Edits to a nanobody against a Magnetococcus UPF0033 domain

A proline, set between a cysteine and the start of a helix, marked the site on the target, a UPF0033 domain-containing protein from Magnetococcus. Computation supplied every structure and every verdict on whether an edit strengthened, weakened or preserved binding; nothing was measured.

The target sequence was: MTTQFALDHITPDHSVDASNLLCPMPILKAESAMMEVKRGGVLEVRATDRGITKDLPAWSDVNGHQFLGFKEEGNLFIGLVRKG

The starting nanobody, numbered sequentially rather than by an antibody scheme, was: QVQLVESGGGLVQAGGSLRLSCAASGITSRIAFMGWYRQAPGKERELVAGIFRRGGRRYYADSVKGRFTISRDNAKNTVYLQMNSLKPEDTAVYYCAAILRTPNLDDYWGQGTQVTVSS

Backbone model:
């Protein structure tokens, strides 16, 4: 997992807002948004459902992506995933 | 359009097992997610278990982990929910749902099947 300092220096290539949505919607939105990202690029996923902290890493692993980590801003979870 | 047909509900004693089936028909190639939701009287509908089409990843609510198993038969476009070690709190109407890989993530639902777990 990438350190907090390294996460702050990553500029995502695309961002998807899944705030106020429950499982499975944040993952499905992430899946759709990742189609717009080039291999090696970074997708940012914004969600408020705590389940994203388990779902996004698992989704990344199964799909051959690299989960980079989460940042938190209030009740918002901001996940970063590099497209494999 | 997708049509969903559920089966397998019923009355069972606590500690018992049931297997629910959900057969999908229609334009099933666009299904991104299939899952089982449940709703008890006076409560909100909750996702119990689901399968993502891409990668075959499975989701389970914490309340059912270790007791319920979701599986998929791609040849029949059917998902199954094996429910073991059933508890009275599992009593609910169980709905099958499919969410499509469309811009709006359109969803389709079955009519529901009652599961009643007696003590």
């Amino acid at each position: 997992m990438t350190t907090q300092f390294a996460l702050d220096h990553i500029t995502p290539d695309h961002s998807v807002d899944a705030s106020n949505l429950l499982c499975p919607m944040p993952i499905l939105k992430a899946e759709s948004a990742m189609m717009e990202v080039k291999r090696g690029g970074v997708l940012e996923v914004r969600a408020t459902d705590r389940g994203i902290t388990k779902d996004l890493p698992a989704w990344s692993d199964v799909n051959g992506h690299q989960f980079l980590g989460f940042k938190e801003e209030g009740n918002l979870f901001i996940g970063l995933v590099r497209k494999g | 359009q997708v049509q969903l047909v559920e089966s397998g509900g019923g009355l069972v004693q606590a500690g018992g097992s049931l297997r629910l089936s959900c057969a999908a028909s229609g334009i099933t190639s666009r299904i991104a997610f299939m899952g089982w939701y449940r709703q008890a009287p006076g409560k909100e509908r909750e996702l119990v278990a689901g399968i993502f089409r891409r990668g075959g990843r499975r989701y389970y609510a914490d309340s059912v982990k270790g007791r319920f198993t979701i599986s998929r038969d791609n040849a029949k476009n059917t998902v199954y929910l094996q429910m073991n070690s059933l508890k009275p709190e599992d009593t609910a109407v169980y709905y099958c749902a499919a969410i499509l890989r469309t811009p709006n993530l359109d969803d389709y639902w079955g009519q529901g099947t009652q599961v009643t777990v007696s003590s």

That proline, target P24, and nearby L28 lay against binder F33 (CDR1), F52 (CDR2) and I99 (CDR3). Binder L47 and Y59 covered target C23, and binder L105 met target M25, L28 and K29. Salt bridges joined binder R54 and R101 to target E31, and binder R57 to target D55. This design began as the current lead, the best so far, on which each mutant was built and against which it was judged.

In the G55H/I99T mutant, the binder's predicted hold on the target was far weaker. G55 in CDR2 had grazed target V62, while I99 had rested on target P24 and L28. No reliable pose emerged, so crowding by histidine and the polarity of threonine remained only possible causes.

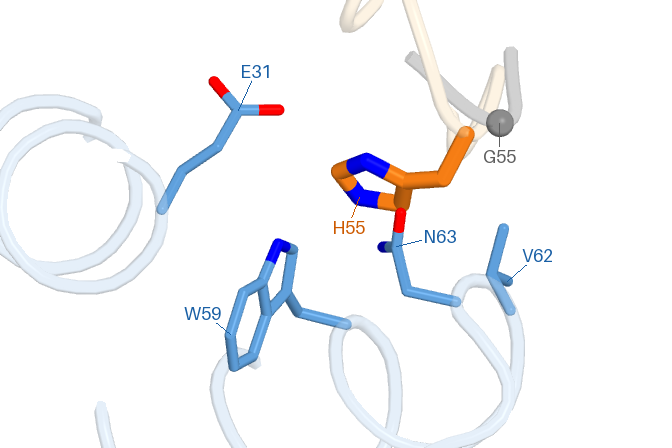
G55H near target E31, W59, V62 and N63, overlaid on the earlier design's pose, with the old side chain gray, the new orange and target residues blue. Here and below, any dashes link polar atoms that lie close in one sampled model; the text counts only contacts that most of the models share.

The R57K/I99V mutant lost much of its predicted affinity. Lysine kept the charge that CDR2 had offered target D55, and valine shortened the side chain over target P24 and L28. Conservative as both edits looked, the complex could not be placed with confidence, and neither could be singled out.

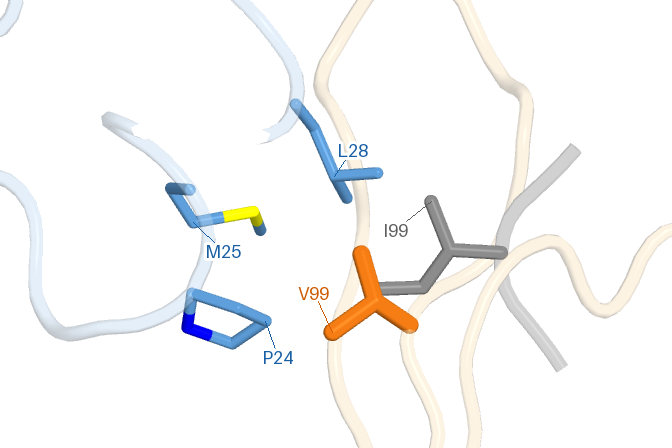
I99V beside target P24, M25 and L28.

In silico, Y59V lowered affinity. The CDR2 tyrosine had covered target C23, whereas valine only brushed target D55. Binder R101 gained packing on target E31, but binder R54 lost its hold there and binder F33 left target L28, suggesting that the smaller residue let the interface shift.

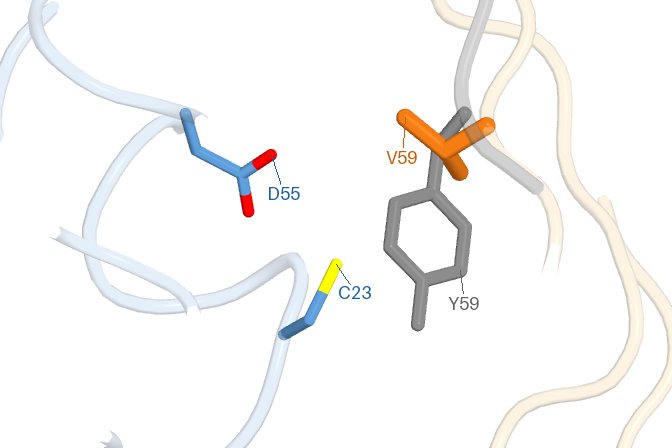
Y59V with target C23 and D55.

Given G55Q/R101T, the mutant was expected to fall far short of the current lead. It put a polar side chain near target V62 and removed the CDR3 arginine that had paired with target E31. Either might have hurt, but no dependable pose was available to decide.

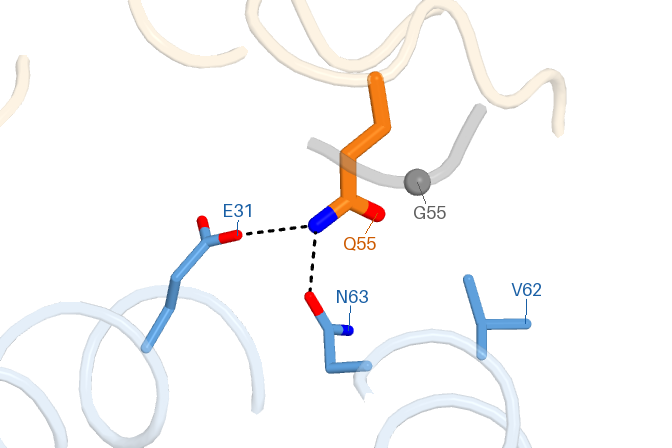
G55Q near target E31, V62 and N63.

Our model suggested that R54S/R57F greatly enhanced recognition of the target, and it became the current lead. Both CDR2 arginines gave up their salt bridges, to target E31 and D55. Serine instead hydrogen-bonded to target N63, and phenylalanine settled against target D55, A58, W59 and V62. Covering this largely nonpolar helical face plausibly paid better than exposed ion pairs, although the edits' shares were not separated.

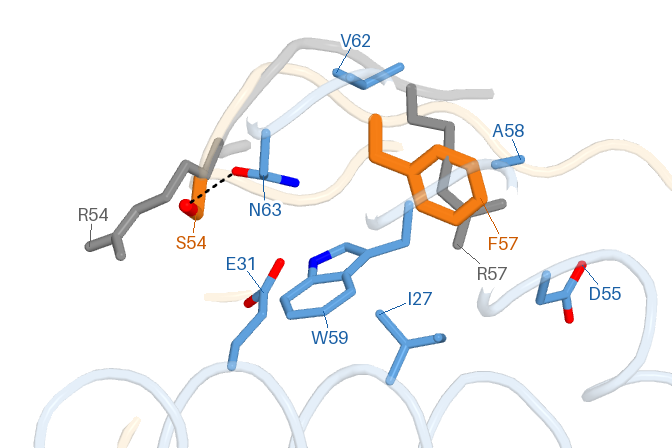
R54S/R57F among target I27, E31, D55, A58, W59, V62 and N63.

With F52R/F57M/R101Q, the modelled grip on the target was much weaker. Binder F52 had lain on target P24, I27 and L28, and F57 on the newly covered helix, while R101 now only skimmed target S32 and M35. Forcing a charge into the nonpolar centre was a likely liability, but without a credible pose this stayed conjecture.

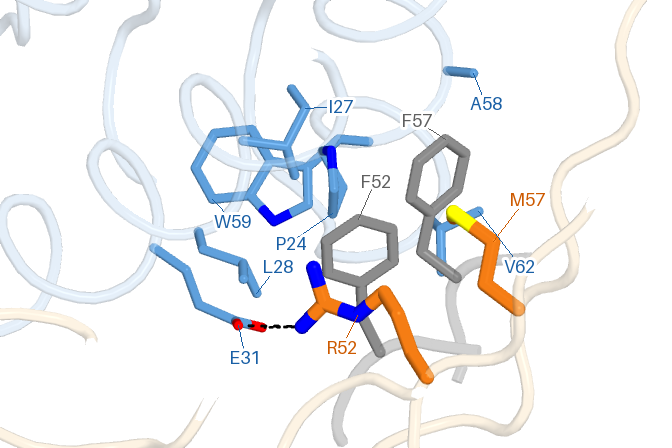
F52R/F57M with target P24, I27, L28, E31, A58, W59 and V62.

The L105F mutant gained predicted affinity and was carried forward. In the preceding lead, this CDR3 leucine had reached target M25 and L28; phenylalanine extended to target K29 as well, and binder S54 came against target E31. The broader ring probably covered more of the helix, including the aliphatic stem of the lysine.

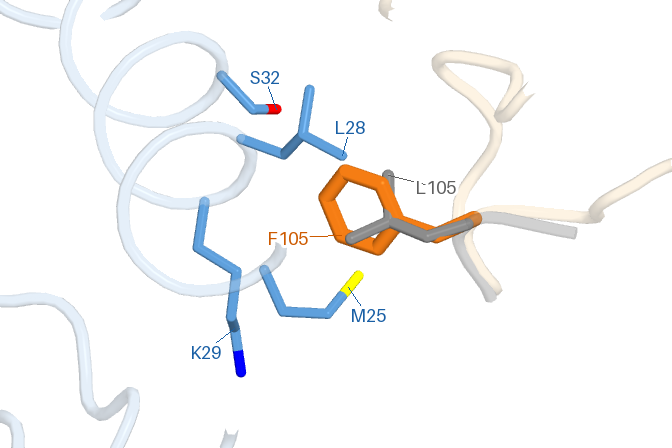
L105F against target M25, L28, K29 and S32.

By computation, I99V/F105V sharply reduced affinity. Binder V99 kept target L28 but lost P24, and V105 kept target M25 but lost L28 and K29. A salt bridge from binder framework D62 to target K54 also disappeared. Shrinking both CDR3 residues apparently left the central patch poorly covered.

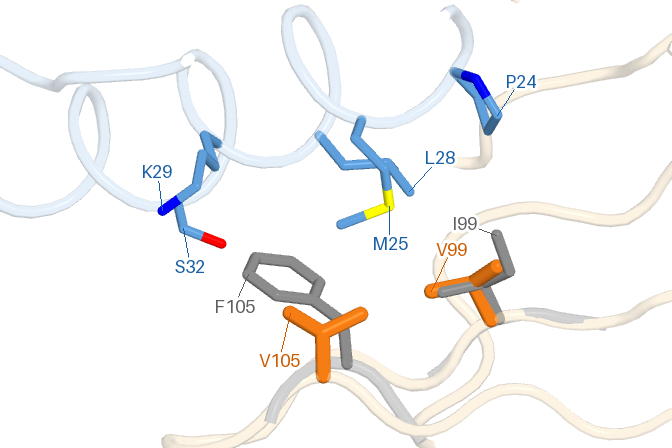
I99V/F105V over target P24, M25, L28, K29 and S32.

Carrying F33W/G55K/Y59F, the next mutant was expected to bind less well than the current lead. Tryptophan retained target P24 and L28. Lysine lay along target V62 and N63, replacing a backbone hydrogen bond to N63, and F59 kept target C23 but not D55. Binder S54 switched its hydrogen bond from target N63 to E31. The loss could not be assigned to any one edit.

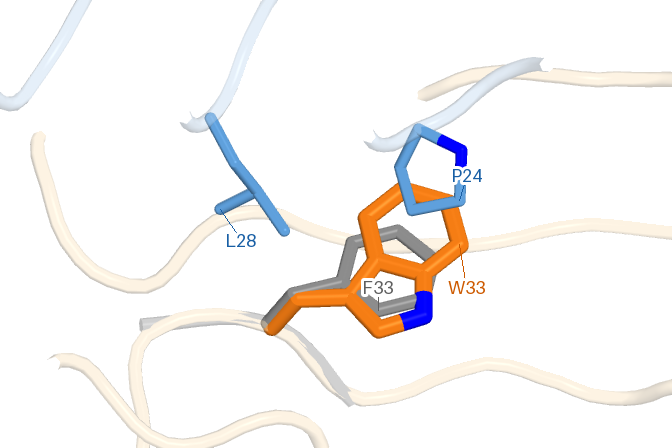
F33W on target P24 and L28.

The model indicated that F57L left recognition about the same, so the lead stayed. Leucine relinquished target I27 and D55 but still covered A58, W59 and V62. Nonpolar bulk, more than an aromatic ring, seemed to be what this surface required.

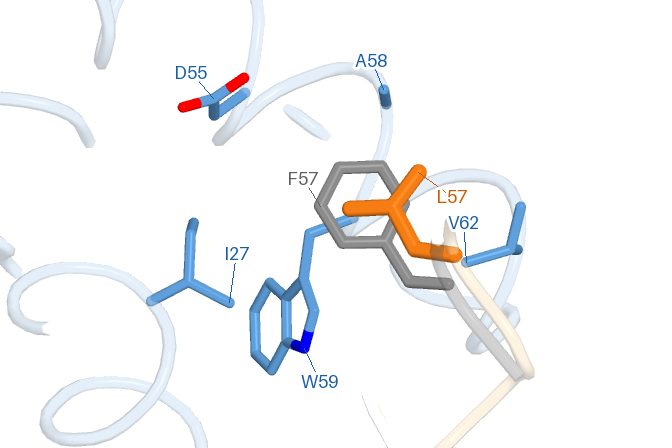
F57L with target I27, D55, A58, W59 and V62.

In the D107W mutant, the predicted hold was essentially unchanged, and the edit was not kept. The CDR3 aspartate had had no lasting partner, whereas tryptophan reached target M25. That added contact, perhaps too peripheral, brought no evident benefit.

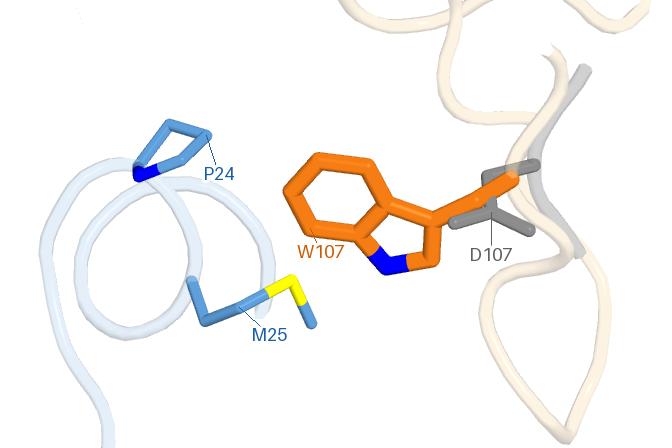
D107W near target P24 and M25.

The S54T mutant roughly kept its predicted affinity and did not displace the lead. Serine had rested on target E31 and hydrogen-bonded to N63; threonine scarcely met either, and the backbone bond from binder G55 to target N63 vanished too. These polar contacts therefore appeared dispensable.

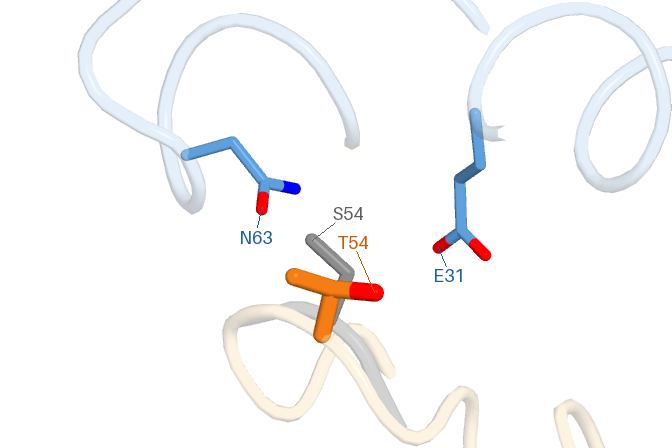
S54T with target E31 and N63.

In silico, F33Y decreased affinity. Tyrosine lay on target P24 and L28 as phenylalanine had. The bridge from binder D62 to target K54 was lost, but that had also happened harmlessly with F57L. The contacts thus left the result unexplained, though a hydroxyl may have been awkward in such nonpolar surroundings.

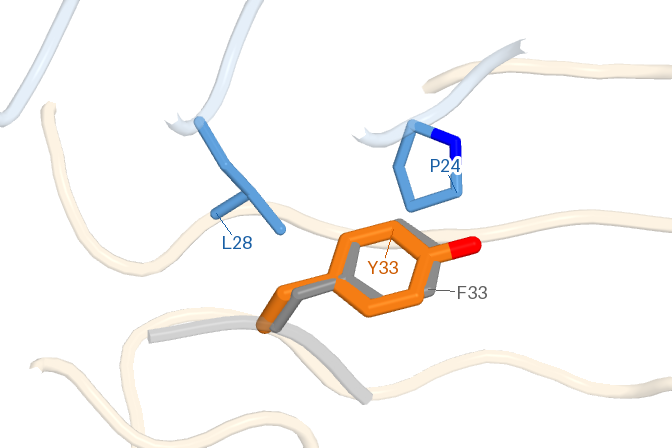
F33Y on target P24 and L28.

Given F57K, the mutant was expected to trail the current lead by a wide margin. Lysine lost target I27, still ran along A58, W59 and V62, and formed a salt bridge with D55. Since leucine had also lost I27 without penalty, the likelier cost was holding a charge against a hydrophobic face, which the bridge did not repay.

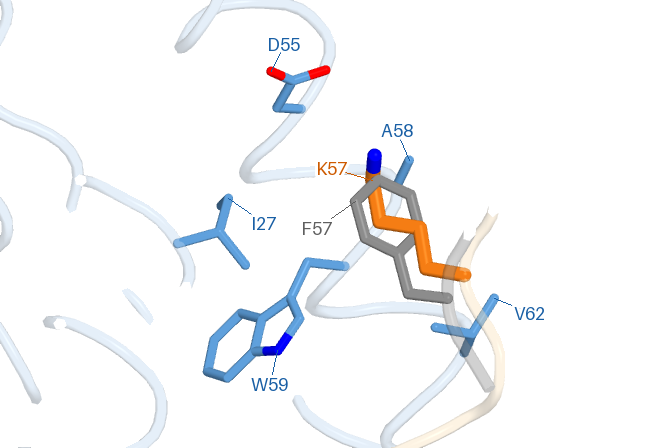
F57K among target I27, D55, A58, W59 and V62.

Our model suggested that S54R/F57L/Y59V improved recognition, making it the current lead. Binder R54 only glanced off target E31, M35 and N63, L57 rested on target A58 and W59, and V59 held target C23 but not D55. Binder R101 left target M35 and paired with E31. These mostly sparser contacts did not explain the gain. F57L alone had been neutral and Y59V harmful in the starting design, so the effects probably depended on context.

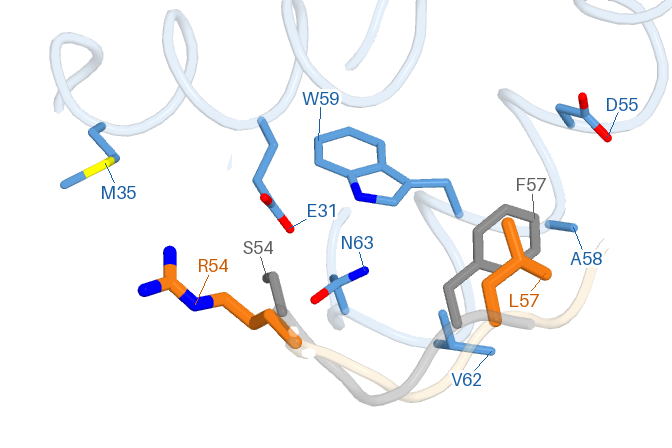
S54R/F57L with target E31, M35, D55, A58, W59, V62 and N63.

In the L57R/R101K mutant, the computed hold on the target was far weaker. Binder R57 bridged to target D55 and kept A58 but abandoned W59, while K101 lost the bridge to target E31 and merely brushed M35. The first change echoed F57K, although either could have contributed.

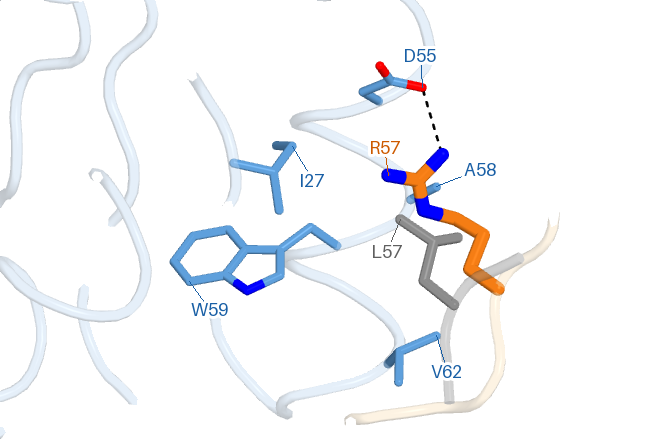
L57R with target I27, D55, A58, W59 and V62.

The best design overall was thus the S54R/F57L/Y59V mutant, predicted to bind far better than the start through a confidently modelled interface. With position 54 back to arginine, its net edits were R57L/Y59V/L105F.

Its sequence was: QVQLVESGGGLVQAGGSLRLSCAASGITSRIAFMGWYRQAPGKERELVAGIFRRGGLRVYADSVKGRFTISRDNAKNTVYLQMNSLKPEDTAVYYCAAILRTPNFDDYWGQGTQVTVSS

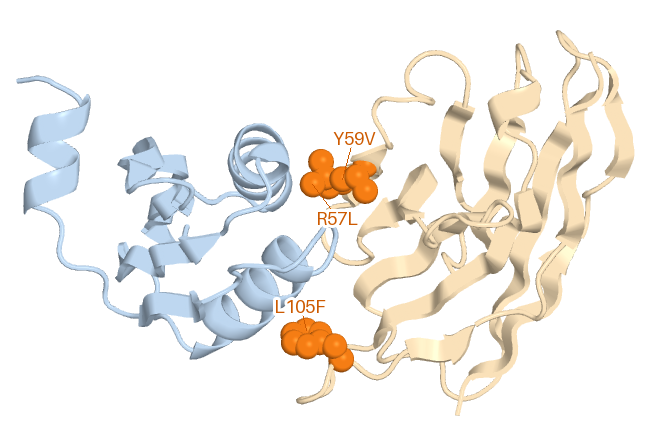
The final complex, with the target pale blue, the binder pale orange and side chains differing from the start as orange spheres.

The predictions favored a mainly hydrophobic binder, with F33, F52 and I99 over target P24 and L28, phenylalanine at binder 105 across target M25, L28 and K29, and leucine or phenylalanine at binder 57 on target A58 and W59. Binder L47 and V59 covered target C23, though valine succeeded only in combination. Binder 54 tolerated several polar residues, and R101 supplied the final salt bridge to target E31. Every mutant replacing binder G55, I99 or R101 scored lower, but always with other edits, so keeping them was prudent rather than proven. The clearest things to avoid were a positive charge at binder 57, even one paired with target D55, tyrosine at binder 33, and shrinking binder 99 and 105 together.